Interviewer: The target is large ribosomal subunit protein mL53: MAAVGASELLLKSVKSIAVRFCPFEPNVRHVREFVEKINSKKIRSTNANCDIAVDIRHDRSEPCVDVLFADGERLVIKGSNVTSKEMLLALNVKCASKDQQAKDSGRK

The starting design is a 90-residue minibinder: SKEYYQAAAKQMVEIAKAIAKDQGESQEELYKILKKFLEKYEKEEEMSEAELDVLGTKLKFPIIPEEFKFFKKSFREEFEKFVEEWKKNQ

Computed backbone of the complex, before any changes:
């Protein structure tokens, strides 16, 4: 595991998370599971100011997870075959990296 | 189409149930959230969107105003399924 050994997700560096999907998407369970996981009481408590929104779309666009970080960087995950575990891993890797950067900067 | 609104209403309720479960919230509190949402939109004739706030997460759904009646019917049906399911588990 990269920077966070217990795979614990901390949303400290995240400003907002937007999840978009079409209800007819055959693999909608992956984005639904992702939304479930990030909304757990434990994870939400790591950043009470993180805005989480779900946008149920009229079009046939592929599922999308759009993360805006406090530093202005954006992580966009698209694809009907991306699992909730893969989405969470991608988010966790970015969050852990930014958390480490904040620690390094704070030493000065 | 009516099928679209049925699918959207189903996903809104399923996501709300999942969020409540993962936050450890009671079924009674979830009922209040869904009931309040239903009452808010039952009074309206034509809306271009619906927004459900579930314990701090916003679920948004665009609606073609002329088709708003299909959304209202679909959500009422899903709400009634939730209530029926809840009664079975008591």
């Amino acid at each position: 595991m990269a920077a966070v050994g217990a795979s614990e997700l901390l949303l400290k560096s995240v400003k907002s998370i937007a999840v978009r999907f079409c209800p007819f998407e055959p693999n909608v369970r992956h984005v639904r599971e992702f939304v479930e996981k990030i909304n757990s009481k434990k994870i939400r408590s790591t950043n009470a100011n993180c805005d989480i929104a779900v946008d149920i779309r009229h079009d046939r666009s592929e599922p999308c997870v759009d993360v805006l970080f406090a530093d202005g960087e954006r992580l966009v995950i698209k694809g009907s075959n991306v699992t909730s575990k893969e989405m969470l891993l991608a988010l966790n890797v970015k969050c852990a990296s930014k958390d480490q950067q904040a620690k390094d900067s704070g030493r000065k | 189409s009516k099928e679209y609104y049925q699918a959207a209403a189903k996903q809104m309720v399923e996501i709300a149930k999942a969020i409540a479960k993962d936050q450890g919230e009671s079924q009674e509190e979830l009922y209040k959230i869904l009931k309040k949402f239903l009452e808010k939109y039952e009074k309206e004739e034509e809306m271009s969107e619906a927004e459900l706030d579930v314990l701090g997460t916003k679920l948004k759904f665009p609606i073609i105003p002329e088709e708003f009646k299909f959304f209202k019917k679909s959500f009422r049906e899903e709400f009634e399924k939730f209530v029926e399911e809840w009664k079975k588990n008591q």

How does it sit?

Designer: Its first helix runs from target P23 and F24, past R32, to E36 and N39. Its second strand pairs, backbone to backbone, with target I52, V54 and I56. These structures, and every gain, loss or tie that follows, are computed rather than measured.

Interviewer: What does the replacement K60E do?

Designer: Binder K60 makes backbone hydrogen bonds to target V54 and I56. With glutamate, predicted binding is far weaker, and the variant cannot be placed reliably. Target D55 lies between those partners, so charge repulsion is a plausible cause.

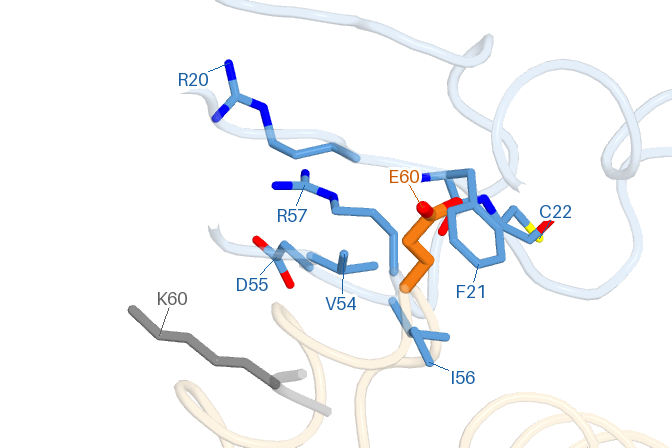
K60E laid onto the earlier pose near target V54, D55 and I56, with the old side chain gray, the new one orange and target residues blue. Throughout, dashed lines are the polar contacts of just the one model drawn; only those that persist from model to model count as bonds in the text.

Interviewer: And A18N, in the helix?

Designer: Binder A18 rests against target E36. The variant scores about level with the start. Asparagine keeps that contact, suggesting room for a somewhat larger, polar residue.

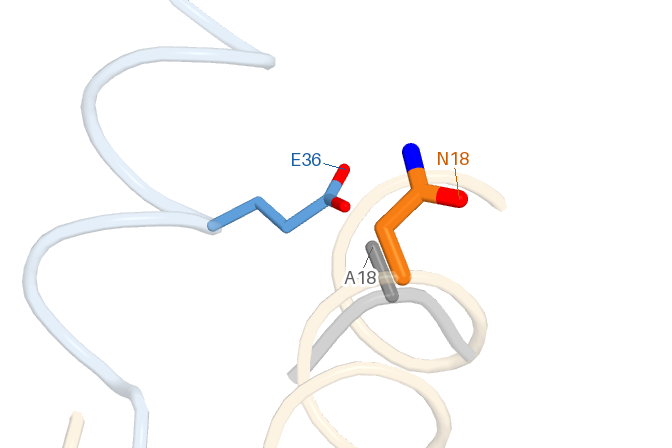
A18N beside target E36.

Interviewer: What about P62R?

Designer: Binder P62 touches target H58 and hydrogen-bonds to it through the backbone. The prediction hardly moves. Arginine forms a salt bridge with target D55 and a backbone bond with I56, but lies against the positive R57, which may cancel those gains.

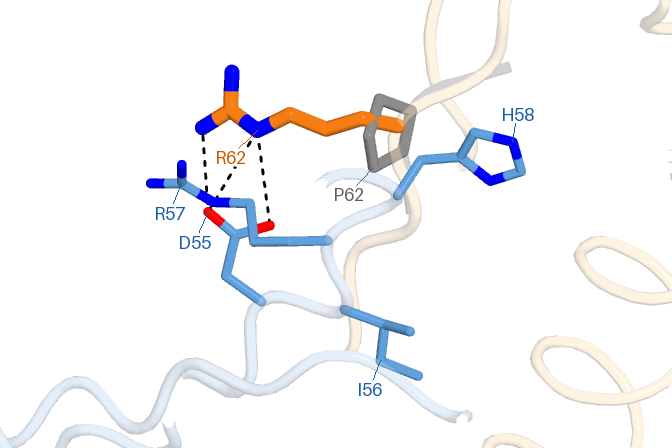
P62R with target D55, I56, R57 and H58.

Interviewer: How does Q11Y fare?

Designer: Binder Q11 lies against target F21 and P23 and hydrogen-bonds to R32. Tyrosine comes out far behind in the prediction, with no dependable placement. Its rigid ring may be too large for this spot.

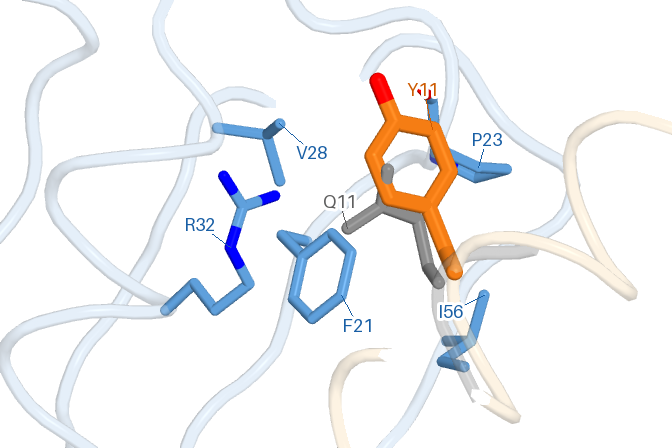
Q11Y laid onto the earlier pose among target F21, P23, V28 and R32.

Interviewer: What happens with L59I?

Designer: Binder L59 contacts target V54. The modelled interaction gets stronger, and this variant becomes the working design. Isoleucine reaches both V54 and I56 of the target, while binder K60 gains a salt bridge to target D55. Branching next to the backbone suits strands, which probably helps seat it on this hydrophobic patch.

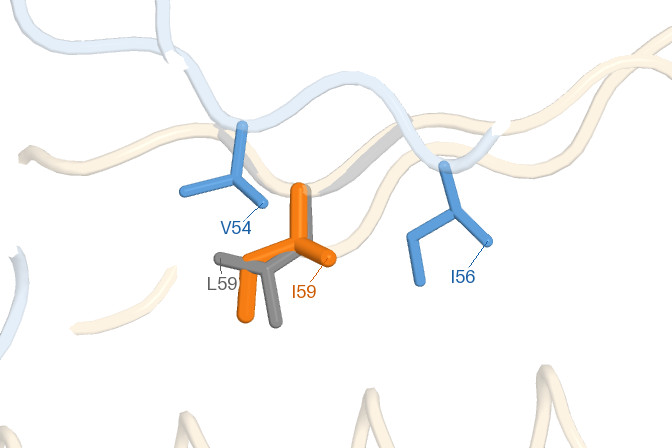
L59I against target V54 and I56.

Interviewer: And I59M at that position?

Designer: Binder I59 spans target V54 and I56. Methionine scores below it. Only the V54 contact remains, and the K60 salt bridge goes, although binder Y4 and M12 gain contacts. Like leucine, methionine lacks the early branch that seems useful here.

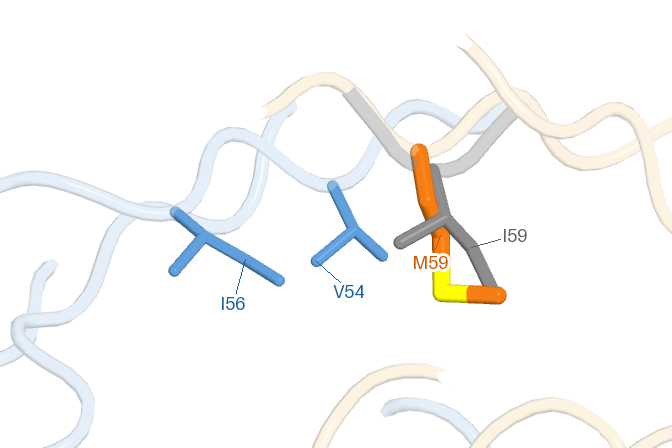
I59M against target V54 and I56.

Interviewer: What does Y4A do?

Designer: Binder Y4 covers target P23, F24, R57 and H58. Predicted binding is about the same. Alanine still touches F24 and H58, and binder F61 also reaches H58, while a few contacts elsewhere drop out. The ring appears dispensable, though the working design keeps it.

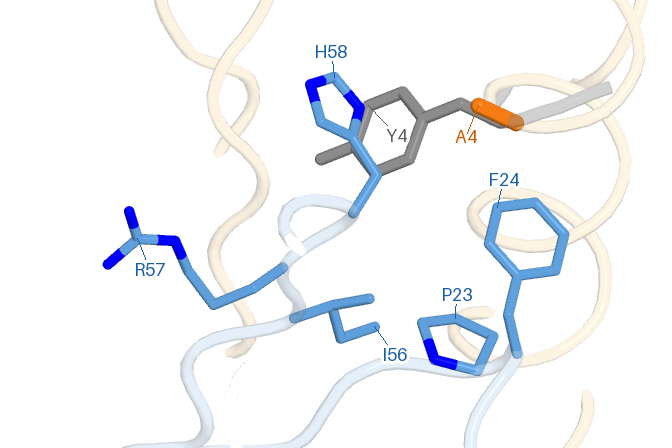
Y4A near target P23, F24, R57 and H58.

Interviewer: How about I19L?

Designer: In the working design, binder I19 sits on target V35 and N39. Leucine comes out behind in the prediction. It touches the same pair, while binder D22 loses target S40. The contacts explain little, but isoleucine's shape may fit better.

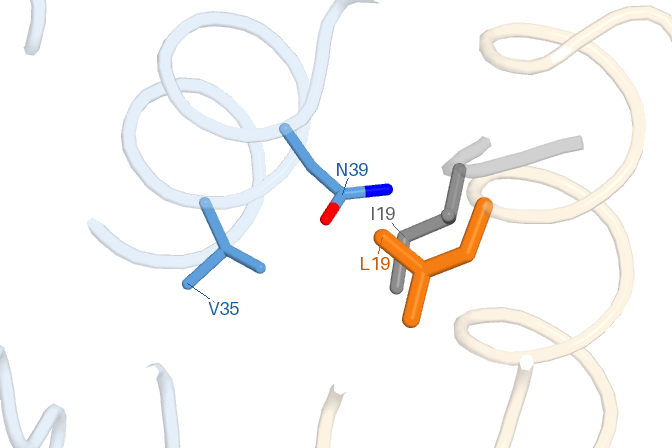
I19L beside target V35 and N39.

Interviewer: What about Q11F?

Designer: Binder Q11 still meets target F21 and P23 and bonds to R32. With phenylalanine, the modelled interaction gets weaker. The ring adds target V28 but gives up the hydrogen bond. Binder E14 gains a salt bridge to target R32, while binder I15 and I19 lose target R32 and V35, respectively. The bulk may disturb how the helix lies.

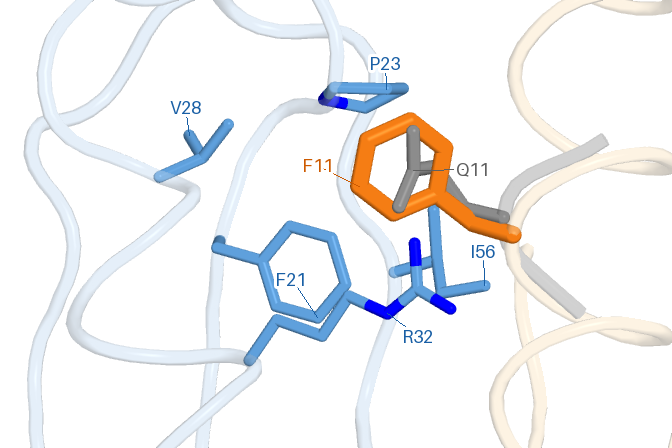
Q11F among target F21, P23, V28 and R32.

Interviewer: And K58L, in the strand?

Designer: Binder K58 pairs through its backbone with target I52 and V54. The variant scores far below the working design, and its position is uncertain. Leucine could make the same backbone bonds, so those contacts don't explain the drop.

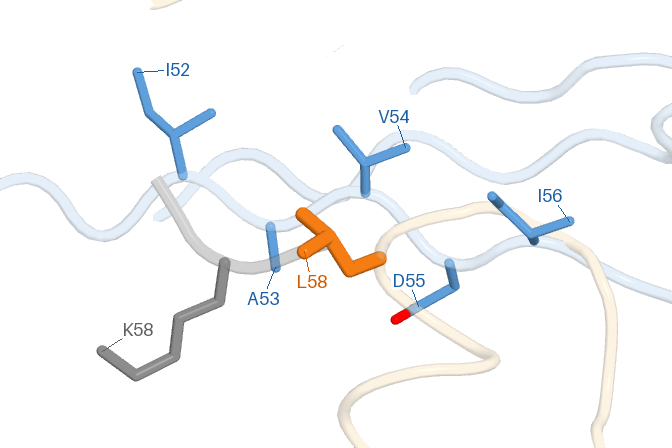
K58L laid onto the earlier pose along target I52 to I56.

Interviewer: What does A8I change?

Designer: Binder A8 only grazes target P23 and I56. Predicted binding is weaker with isoleucine. It settles on I56, but binder E3 loses target F24 and binder Q11 loses P23, as though the larger side chain props the helix away.

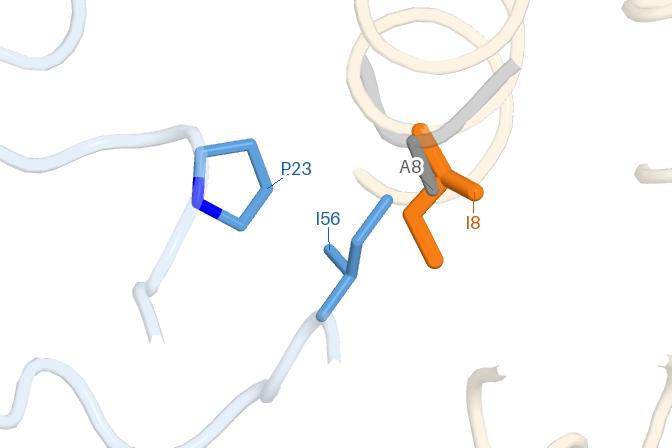
A8I near target P23 and I56.

Interviewer: And next door, A7K?

Designer: Binder A7 touches target P23 and F24. This variant roughly ties in the prediction and is not carried forward. Lysine keeps both contacts, though binder Q11 loses P23. Its charged tip can probably stay in solvent.

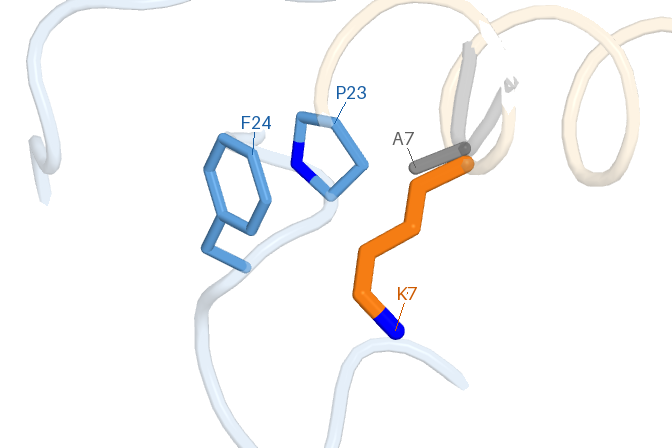
A7K beside target P23 and F24.

Interviewer: How does F61V fare?

Designer: Binder F61 leans on target I56. Valine comes out ahead in the prediction and joins L59I in the working design. It keeps the I56 contact, and binder Q11 now reaches target V28. A compact, strand-favoring side chain may fit more easily. The bridge from binder K60 to target D55 disappears, so it seems inessential.

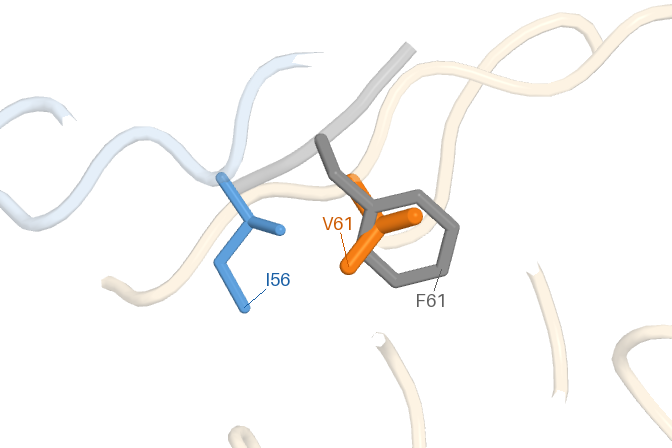
F61V against target I56.

Interviewer: What happens with D22G?

Designer: Binder D22 contacts target E36 and S40, putting two negative charges close together. The modelled interaction gets much stronger, and the working design takes the glycine. It only brushes the target, but binder A8, I15 and A18 gain contacts with target P23, V54 and R32, respectively. Removing charge and bulk probably lets the helix settle, even though binder Q11 loses its bond to target R32 and binder Q23 its bond to the target N39 backbone.

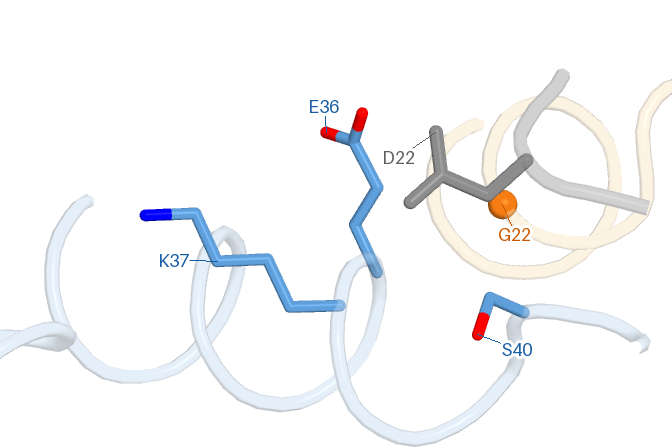
D22G near target E36, K37 and S40.

Interviewer: What does Q11L do on that background?

Designer: Binder Q11 now touches target F21, P23 and V28. Leucine scores below the working design. It trades V28 for target I56, and binder E14 bridges to target R32, but the new contacts of binder A8 and A18 vanish. Its branched end may unsettle the helix.

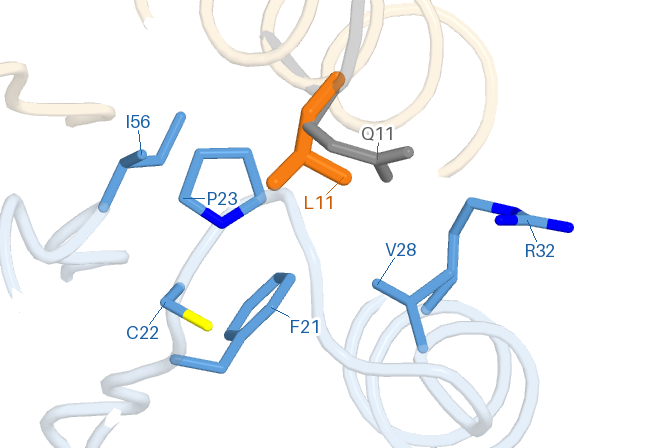
Q11L among target F21, P23, V28 and I56.

Interviewer: And Q11F in this setting?

Designer: It replaces the same glutamine against target F21, P23 and V28. Predicted binding is weaker. Phenylalanine keeps those partners, yet binder A8 and A18 again lose target P23 and R32. Glutamine has no R32 bond to lose here, so its slim, flexible shape may be what matters.

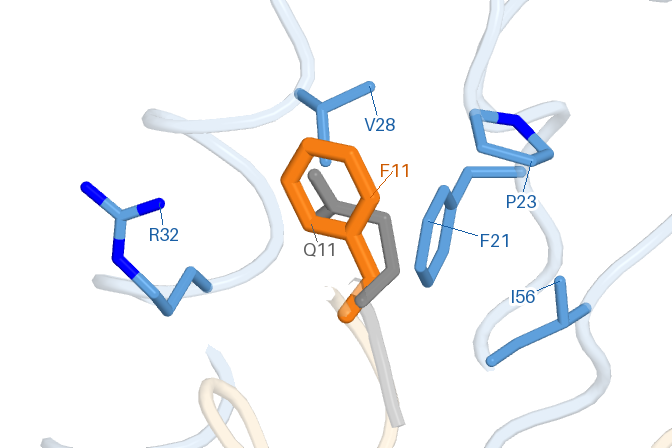
Q11F with target F21, P23, V28 and R32.

Interviewer: What about Y4W?

Designer: Binder Y4 lies across target P23, F24, R57 and H58. Tryptophan leaves the modelled interaction essentially unchanged, so tyrosine stays. The larger ring adds target I56, with mixed changes elsewhere. Together with Y4A, this suggests that size matters little here.

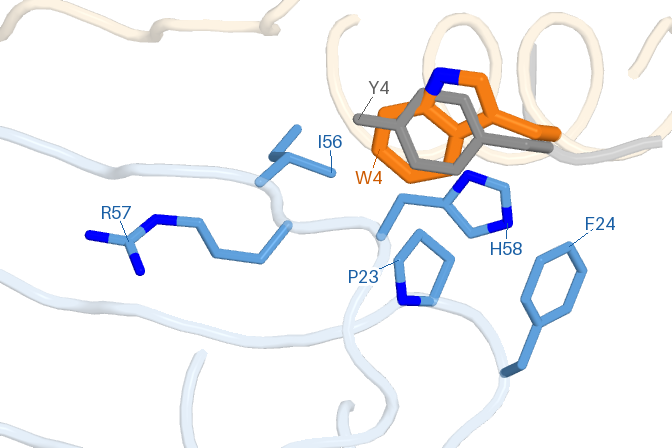
Y4W near target P23, F24, I56, R57 and H58.

Interviewer: How does K58Y fare?

Designer: Binder K58 has its backbone bonds to target I52 and V54. Tyrosine falls far behind in the prediction, which yields no trustworthy arrangement. Since leucine does likewise, lysine's charge or flexibility may matter, but the contacts don't show how.

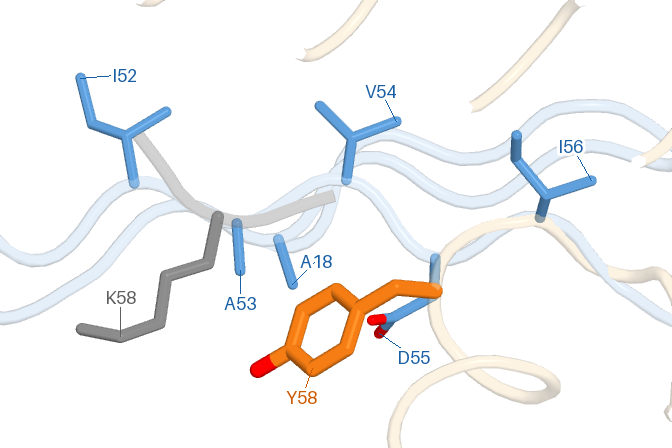
K58Y laid onto the earlier pose along target I52 to I56.

Interviewer: And I19Q?

Designer: Binder I19 rests on target V35 and N39. Predicted binding is much weaker with glutamine. It keeps N39 but loses V35, binder Q23 loses a hydrogen bond to N39, and binder A8 and A18 shed contacts. A polar amide probably suits the hydrophobic V35 poorly, which would fit leucine's smaller penalty.

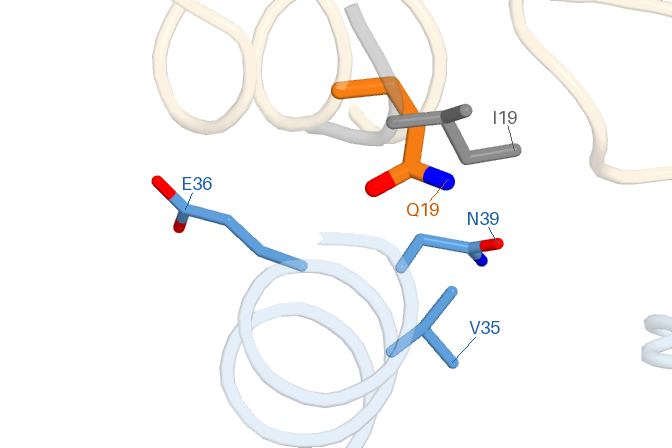
I19Q beside target V35, E36 and N39.

Interviewer: Which design is best overall?

Designer: D22G/L59I/V61 is the combination of side chains that remains, that is, the variant D22G/L59I/F61V, and it scores far above the start, with a confidently predicted interface: SKEYYQAAAKQMVEIAKAIAKGQGESQEELYKILKKFLEKYEKEEEMSEAELDVLGTKIKVPIIPEEFKFFKKSFREEFEKFVEEWKKNQ

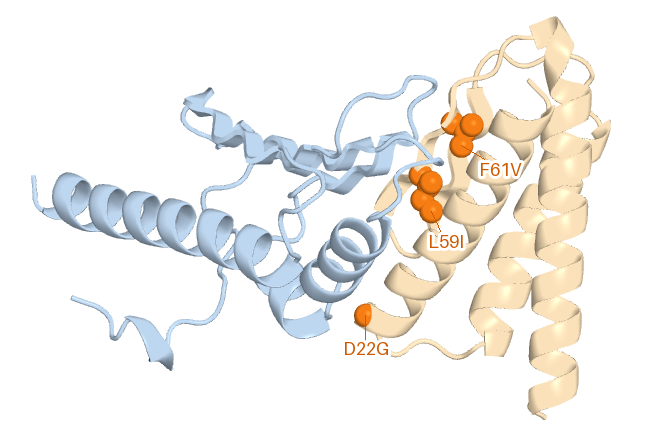
The final complex, with the target pale blue, the binder pale orange and the replacements D22G/L59I/F61V as orange spheres.

Interviewer: So what does this target want from a binder?

Designer: The predictions favor a paired strand beside a closely seated helix. On the binder strand, that means isoleucine at 59 over target V54 and I56, and valine at 61 against I56. Binder K58 and K60 supply the backbone pairing and are best left as lysines, while binder T57 hydrogen-bonds to target N39 and R44.

On the binder helix, they favor a small alanine at 8, a slender glutamine at 11, isoleucine at 19 against target V35, and glycine over aspartate at 22, near target E36. Binder positions 4, 7, 18 and 62 tolerate the replacements tried. The predictions argue against extra bulk at 8, rings or leucine at 11, a polar residue at 19, leucine or tyrosine at 58, and acidic side chains beside target E36 or D55.